Researcher: A tyrosine on one helix of our target, a DUF1491 family protein from Alphaproteobacteria, meets all three binding loops of a nanobody.

The target is: MVGRKDLSQRGSVTGKKTVGVPIFNLMSRLTTTMLVAGVMAEANQERVTMVLEHRGDNDRGAILVKLENSDGMMRVEARHHDPDKGAVWAAIHQDDWIESHVATGLVEKQMRYDADCWVVAIETSRGTNPFAQYDRDHI

The starting nanobody, numbered sequentially, is: EVKLVESGGGLVQPGGSLRLSCAASGSIGILDYMGWYRQTPGKQRDLVADISSSGRTDYGDSVKGRFTISRDNTKNTVYLQMNSLKPEDTAVYYCYGGYLYLPEYWGQGTQVTVSS

Modeller: Every structure and binding effect we discuss is computed rather than measured.

Researcher: The first round swaps I28F/D50L into the binder. I28 has no stable contact, while D50, in CDR2, forms a salt bridge with target R112 and hydrogen-bonds and packs with target Y113. Does this compromise recognition?

Modeller: Yes, predicted recognition suffers. F28 finds no steady partner, L50 only grazes target K109 and Y113, and the binder shifts. New contacts elsewhere apparently cannot replace the aspartate's polar bonds.

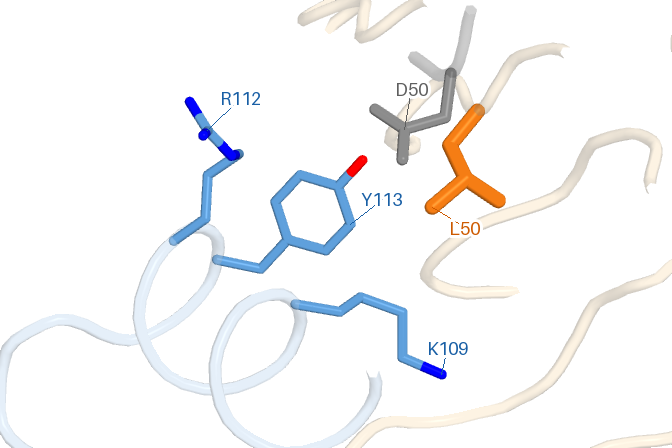
D50L with target K109, R112 and Y113, showing the old side chain in gray, the new in orange and the target's residues in blue. The close-ups each come from a single predicted structure, whose polar contacts are dashed; some don't hold up in repeat predictions, and the text doesn't count them.

Researcher: Binder L102, in CDR3, rests on target H80. Would L102D make binding worse or better?

Modeller: Neither, as modelled, so the baseline stays. The pose moves and D102 skims target H80 and I92, suggesting that the leucine's packing is dispensable.

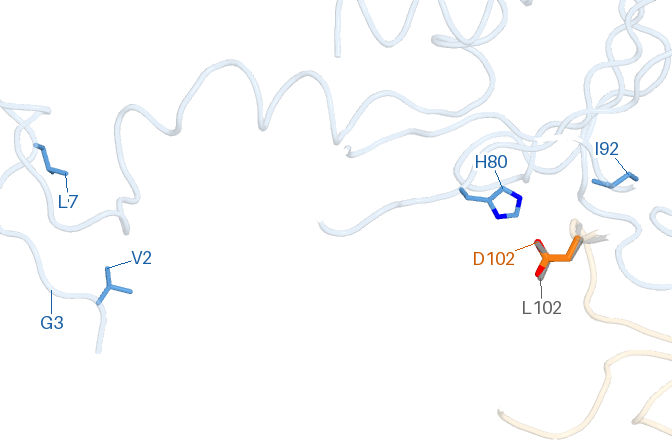
L102D with target residues including H80 and I92.

Researcher: Binder Y101 nestles among target A62, L64, A78, Q110, D114 and C117. It hydrogen-bonds to D114 and has backbone hydrogen bonds with H80 and Q110. Should we expect Y101S to improve things?

Modeller: No, expect a steep decline. No reliable binding arrangement emerges, probably because serine is too small to fill this partly hydrophobic pocket.

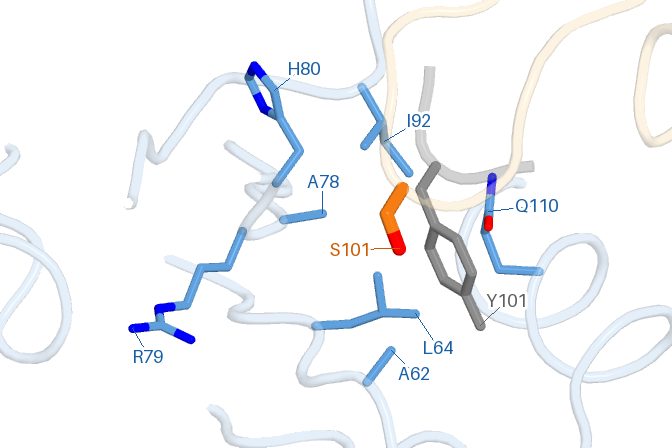
Y101S with target residues including A62, L64 and A78.

Researcher: Beside that pocket residue, binder L100 lies against target Q110 and Y113. Does L100W/Y101L compromise recognition?

Modeller: Yes, severely, in the prediction. The binder cannot be placed with confidence. Tryptophan may crowd the helix, or leucine may fit the pocket poorly.

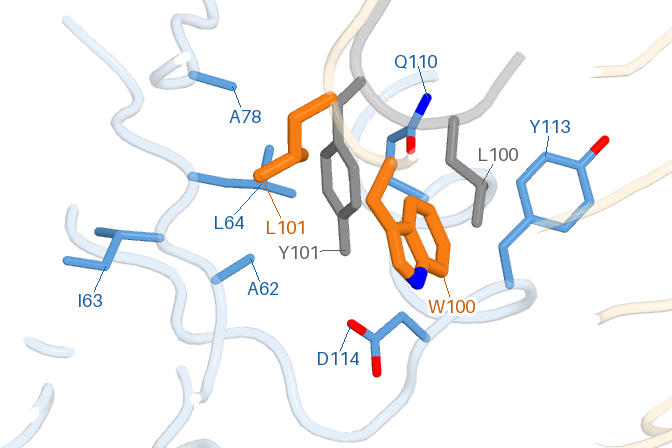
L100W/Y101L with target residues including L64, Q110 and Y113.

Researcher: I28L/Y101P/P103W changes the binder's noncontacting I28, its pocket tyrosine, and P103, which touches target loop residues I92 and H93. Worse or better?

Modeller: Predicted to be far worse, with no dependable pose. Proline lacks a backbone NH and may distort CDR3, though the other swaps could contribute.

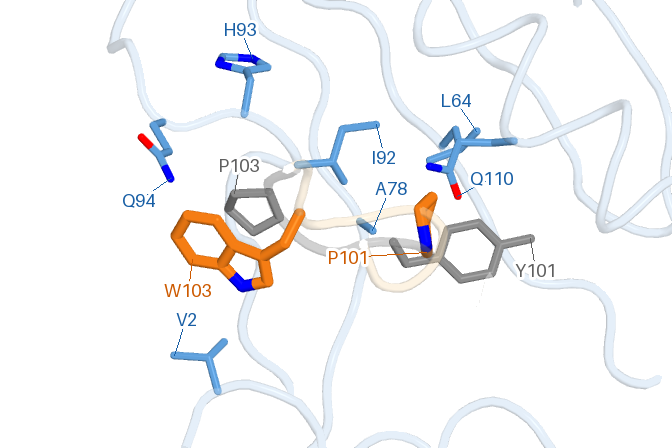
Y101P/P103W laid onto the earlier pose, with target residues including L64, I92 and H93.

Researcher: Binder R56 brushes target R112 and Y113, and binder Y99 has no lasting contact. Should R56S/Y99I bring an improvement?

Modeller: No, expect no meaningful change. S56 brushes target Y113 and I99 stays unengaged, so both positions seem peripheral here. Neither swap is kept.

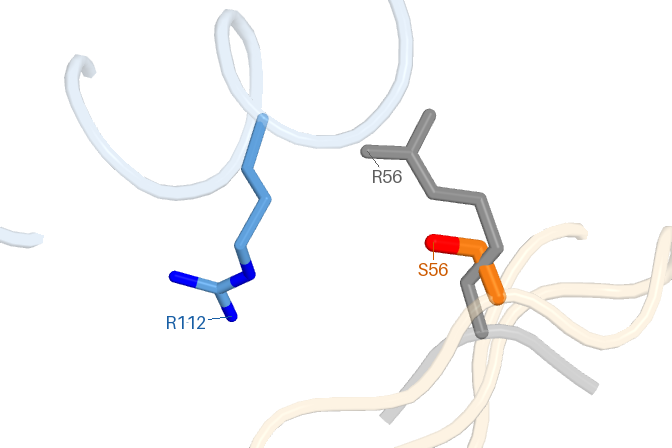
R56S with target R112.

Researcher: Y101S/P103Y replaces the binder's pocket tyrosine and the proline against target I92 and H93. Is recognition compromised?

Modeller: Yes, the predicted loss is large, and the binder's placement is uncertain. Y101S does that alone, so we learn little about P103Y.

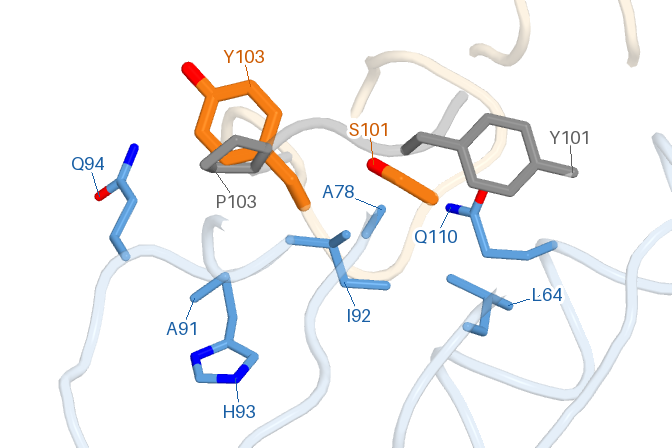
Y101S/P103Y laid onto the earlier pose, with target residues including L64, I92 and H93.

Researcher: Binder D58, in CDR2, packs against target R112 and forms a salt bridge with it. Would D58Y bind worse or better?

Modeller: Better, by prediction, and it becomes the baseline. Y58 keeps the packing without the salt bridge, and binder D50 gains a backbone hydrogen bond with target Y113. An aromatic ring may suit arginine's flat, charged end.

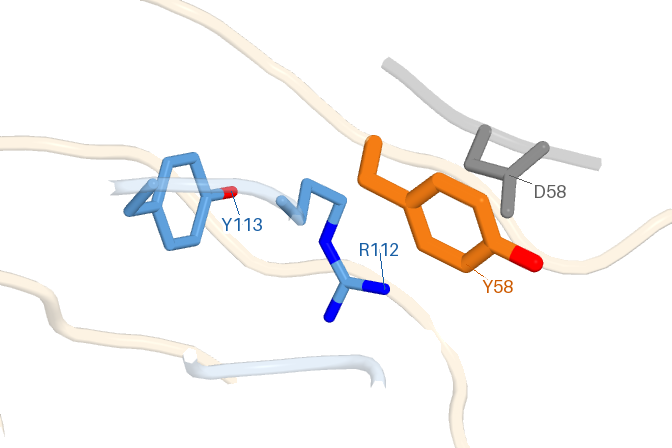
D58Y with target R112 and Y113.

Researcher: Binder R56 now hydrogen-bonds to the backbone of target R112, Y101 fills the pocket, and P103 touches target I92, H93 and Q94. Should we expect R56S/Y101M/P103L to help?

Modeller: Yes, improvement is expected, and all three carry forward. S56 grazes target Y113, while L103 lies on target H93 and Q94. M101 retains the pocket packing, perhaps through its flexibility, though hydrogen bonds to target D114 and H80 go. Binder E104 gains a backbone-to-backbone hydrogen bond with target I92, binder Y33 trades packing on target K109 for a hydrogen bond to Q110, and binder R45 meets target V102. No single swap can take the credit.

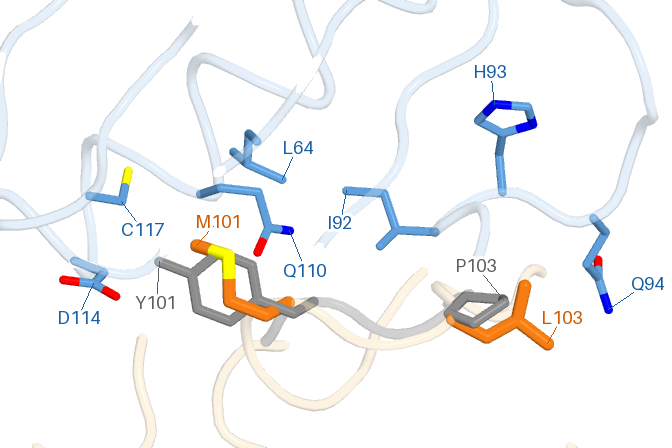
Y101M/P103L with target residues including L64, H93, Q94 and C117.

Researcher: Binder I51 hardly reaches target Y113, and binder Y96 leans on target K109. Does I51L/Y96W compromise recognition?

Modeller: Yes, predicted recognition falls sharply, leaving no trustworthy pose. Tryptophan may be too bulky beside the lysine, or L51 may disturb CDR2.

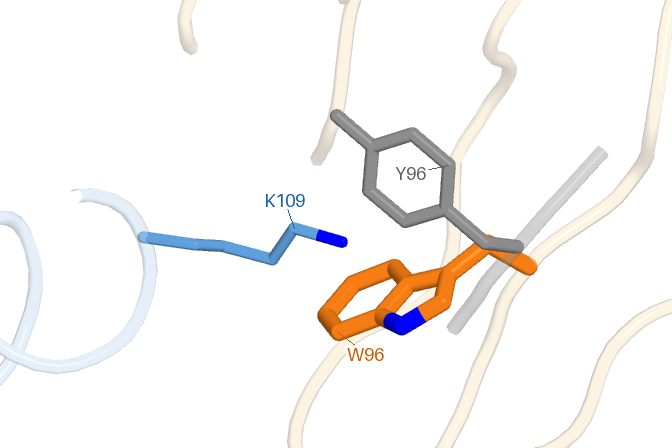
Y96W with target K109.

Researcher: Would Y58I, replacing the binder's ring against target R112, be worse or better?

Modeller: Far worse, as computed. I58 still packs there, so the contacts alone don't explain it. Possibly it matters that isoleucine offers neither tyrosine's aromatic face nor aspartate's charge.

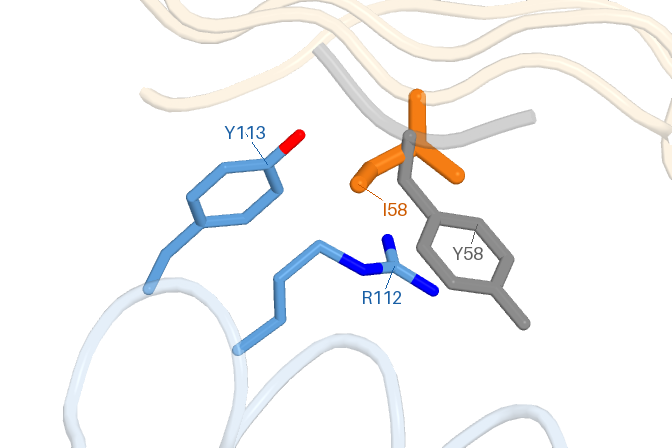
Y58I with target R112 and Y113.

Researcher: Binder Y99 still lacks a steady partner, and L102 rests on target H80. Should Y99R/L102Q improve the binder?

Modeller: Yes, expect improvement, making this the baseline. R99 lightly touches target Q110, and Q102 skims target H80 and I92. Such faint contacts explain little, though polar side chains may suit the interface's edge.

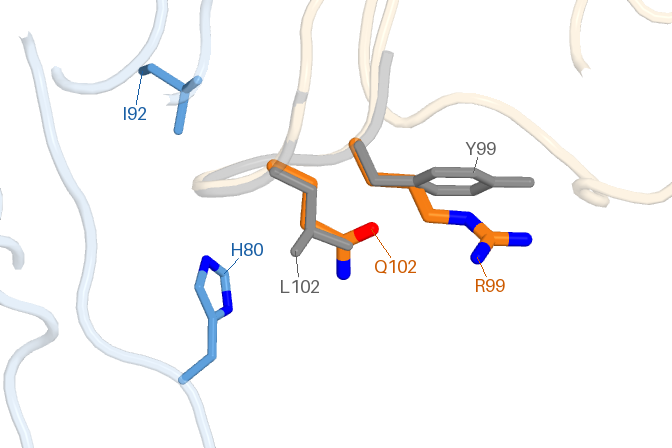
Y99R/L102Q with target H80 and I92.

Researcher: D50L/Y58E/L100W alters the binder's D50 bonds to target R112 and Y113, its ring on R112, and its leucine on Q110 and Y113. Does that compromise recognition?

Modeller: Yes, a large loss is predicted, with no credible pose. Disturbing three contacts along one helix may be too much, but their effects can't be separated.

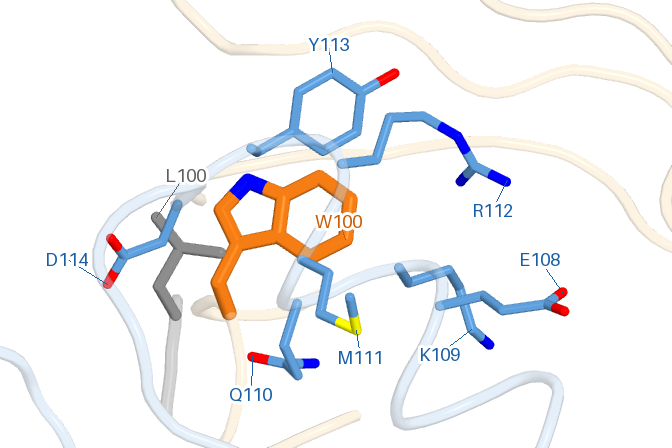
L100W laid onto the earlier pose, with target residues including Q110 and Y113.

Researcher: Binder Y33, in CDR1, hydrogen-bonds to target Q110 and, like binder S52, packs against target Y113. Binder L103 covers target I92, H93 and Q94. Would Y33G/S52T/L103M be worse or better?

Modeller: Worse, in the model. M103 keeps the loop contacts, but G33 scarcely reaches target Y113, and T52 packs on target R112 instead. Binder D50 also loses its hold on Y113. Despite gains elsewhere, including binder D32 against that tyrosine, disrupting its surroundings is the likely cost.

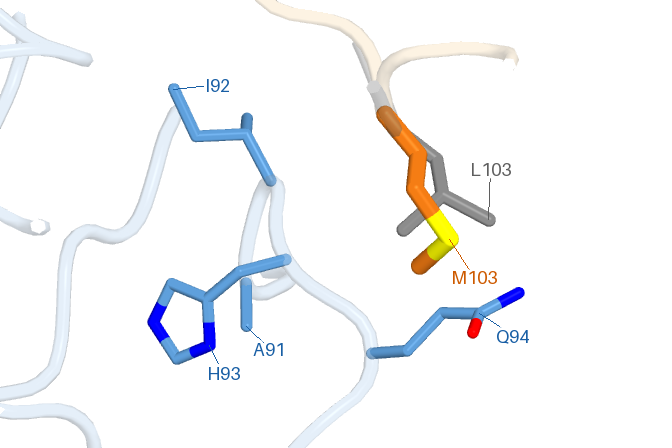
L103M with target A91, I92, H93 and Q94.

Researcher: Binder D50 holds target R112 and Y113, while M101 occupies the pocket. Does D50I/M101L compromise recognition?

Modeller: Yes, predicted recognition drops greatly, and no convincing complex forms. Isoleucine cannot make aspartate's polar bonds, and branched leucine may fit where methionine does less easily. Either could be responsible.

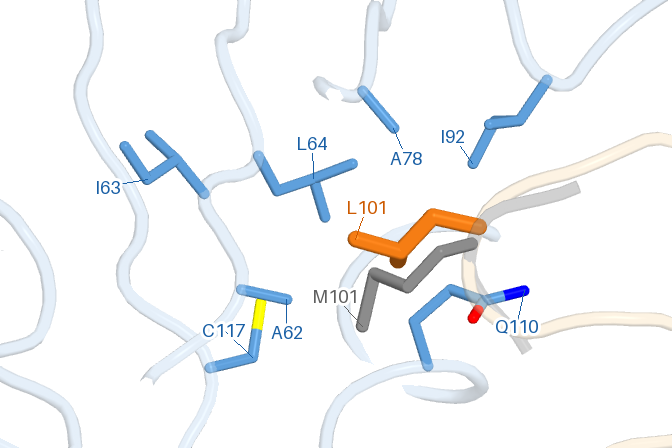
M101L with target residues including A62, L64 and C117.

Researcher: Binder I30 and S54 have no stable contacts, and L103 spans target I92, H93 and Q94. Would I30S/S54D/L103P bind worse or better?

Modeller: Worse, by prediction. S30 and D54 remain unengaged, P103 misses target Q94, and binder E104 loses its backbone bond with target I92. That points toward the proline without isolating it.

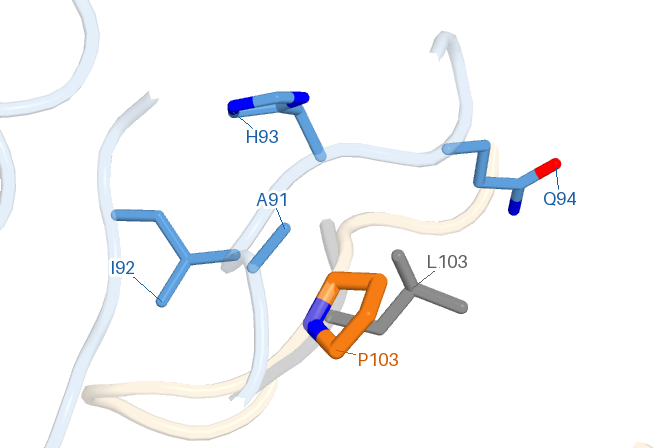
L103P with target A91, I92, H93 and Q94.

Researcher: Y33L/S52G/Y58R changes the binder's Y33 and S52, both against target Y113, and its ring on target R112. Should we expect improvement?

Modeller: No, expect a large decline. L33 packs against target K109 and Y113 but loses the hydrogen bond to Q110, and G52 barely reaches Y113. R58 puts a positive charge beside target R112, plausibly adding repulsion.

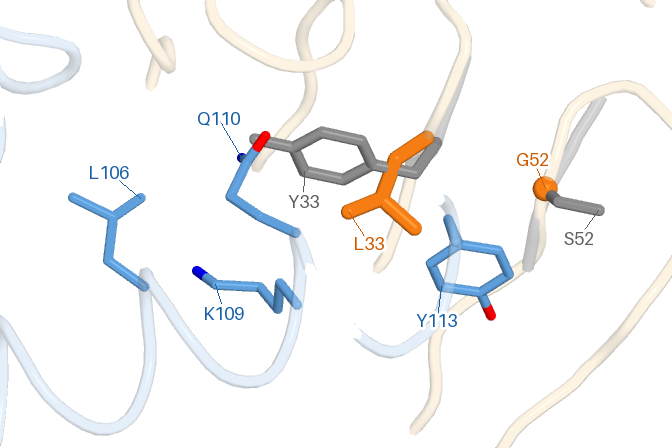
Y33L/S52G with target L106, K109, Q110 and Y113.

Researcher: Which design comes out best overall?

Modeller: The one carrying R56S/D58Y/Y99R/Y101M/L102Q/P103L. It is predicted to be far better than the start, with a confidently modelled interface.

Its sequence is: EVKLVESGGGLVQPGGSLRLSCAASGSIGILDYMGWYRQTPGKQRDLVADISSSGSTYYGDSVKGRFTISRDNTKNTVYLQMNSLKPEDTAVYYCYGGRLMQLEYWGQGTQVTVSS

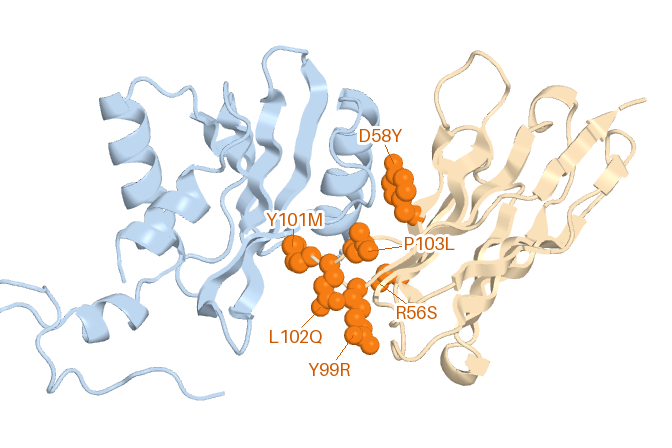
The final complex, with the target pale blue, the binder pale orange and side chains that differ from the start as orange spheres.

Researcher: What does this target want from a binder?

Modeller: The predictions favor methionine or tyrosine at binder position 101, filling the pocket around target A62, L64 and C117. They favor surrounding target Y113 with binder Y33, D50, S52 and L100, and meeting target R112 with an aspartate at 50 and an aromatic ring at 58. Binder Y37, Y96 and acidic E104 engage target K109, while leucine at 103 suits the target's I92 to Q94 loop. Binder positions 56, 99 and 102 accept polar residues.

They most clearly disfavor serine at binder 101 and isoleucine at 58. Less certainly, since those swaps come in combinations, they argue against leucine or proline at 101, hydrophobic residues at 50, tryptophan at 96 or 100, positive charge at 58, and removing the ring at 33.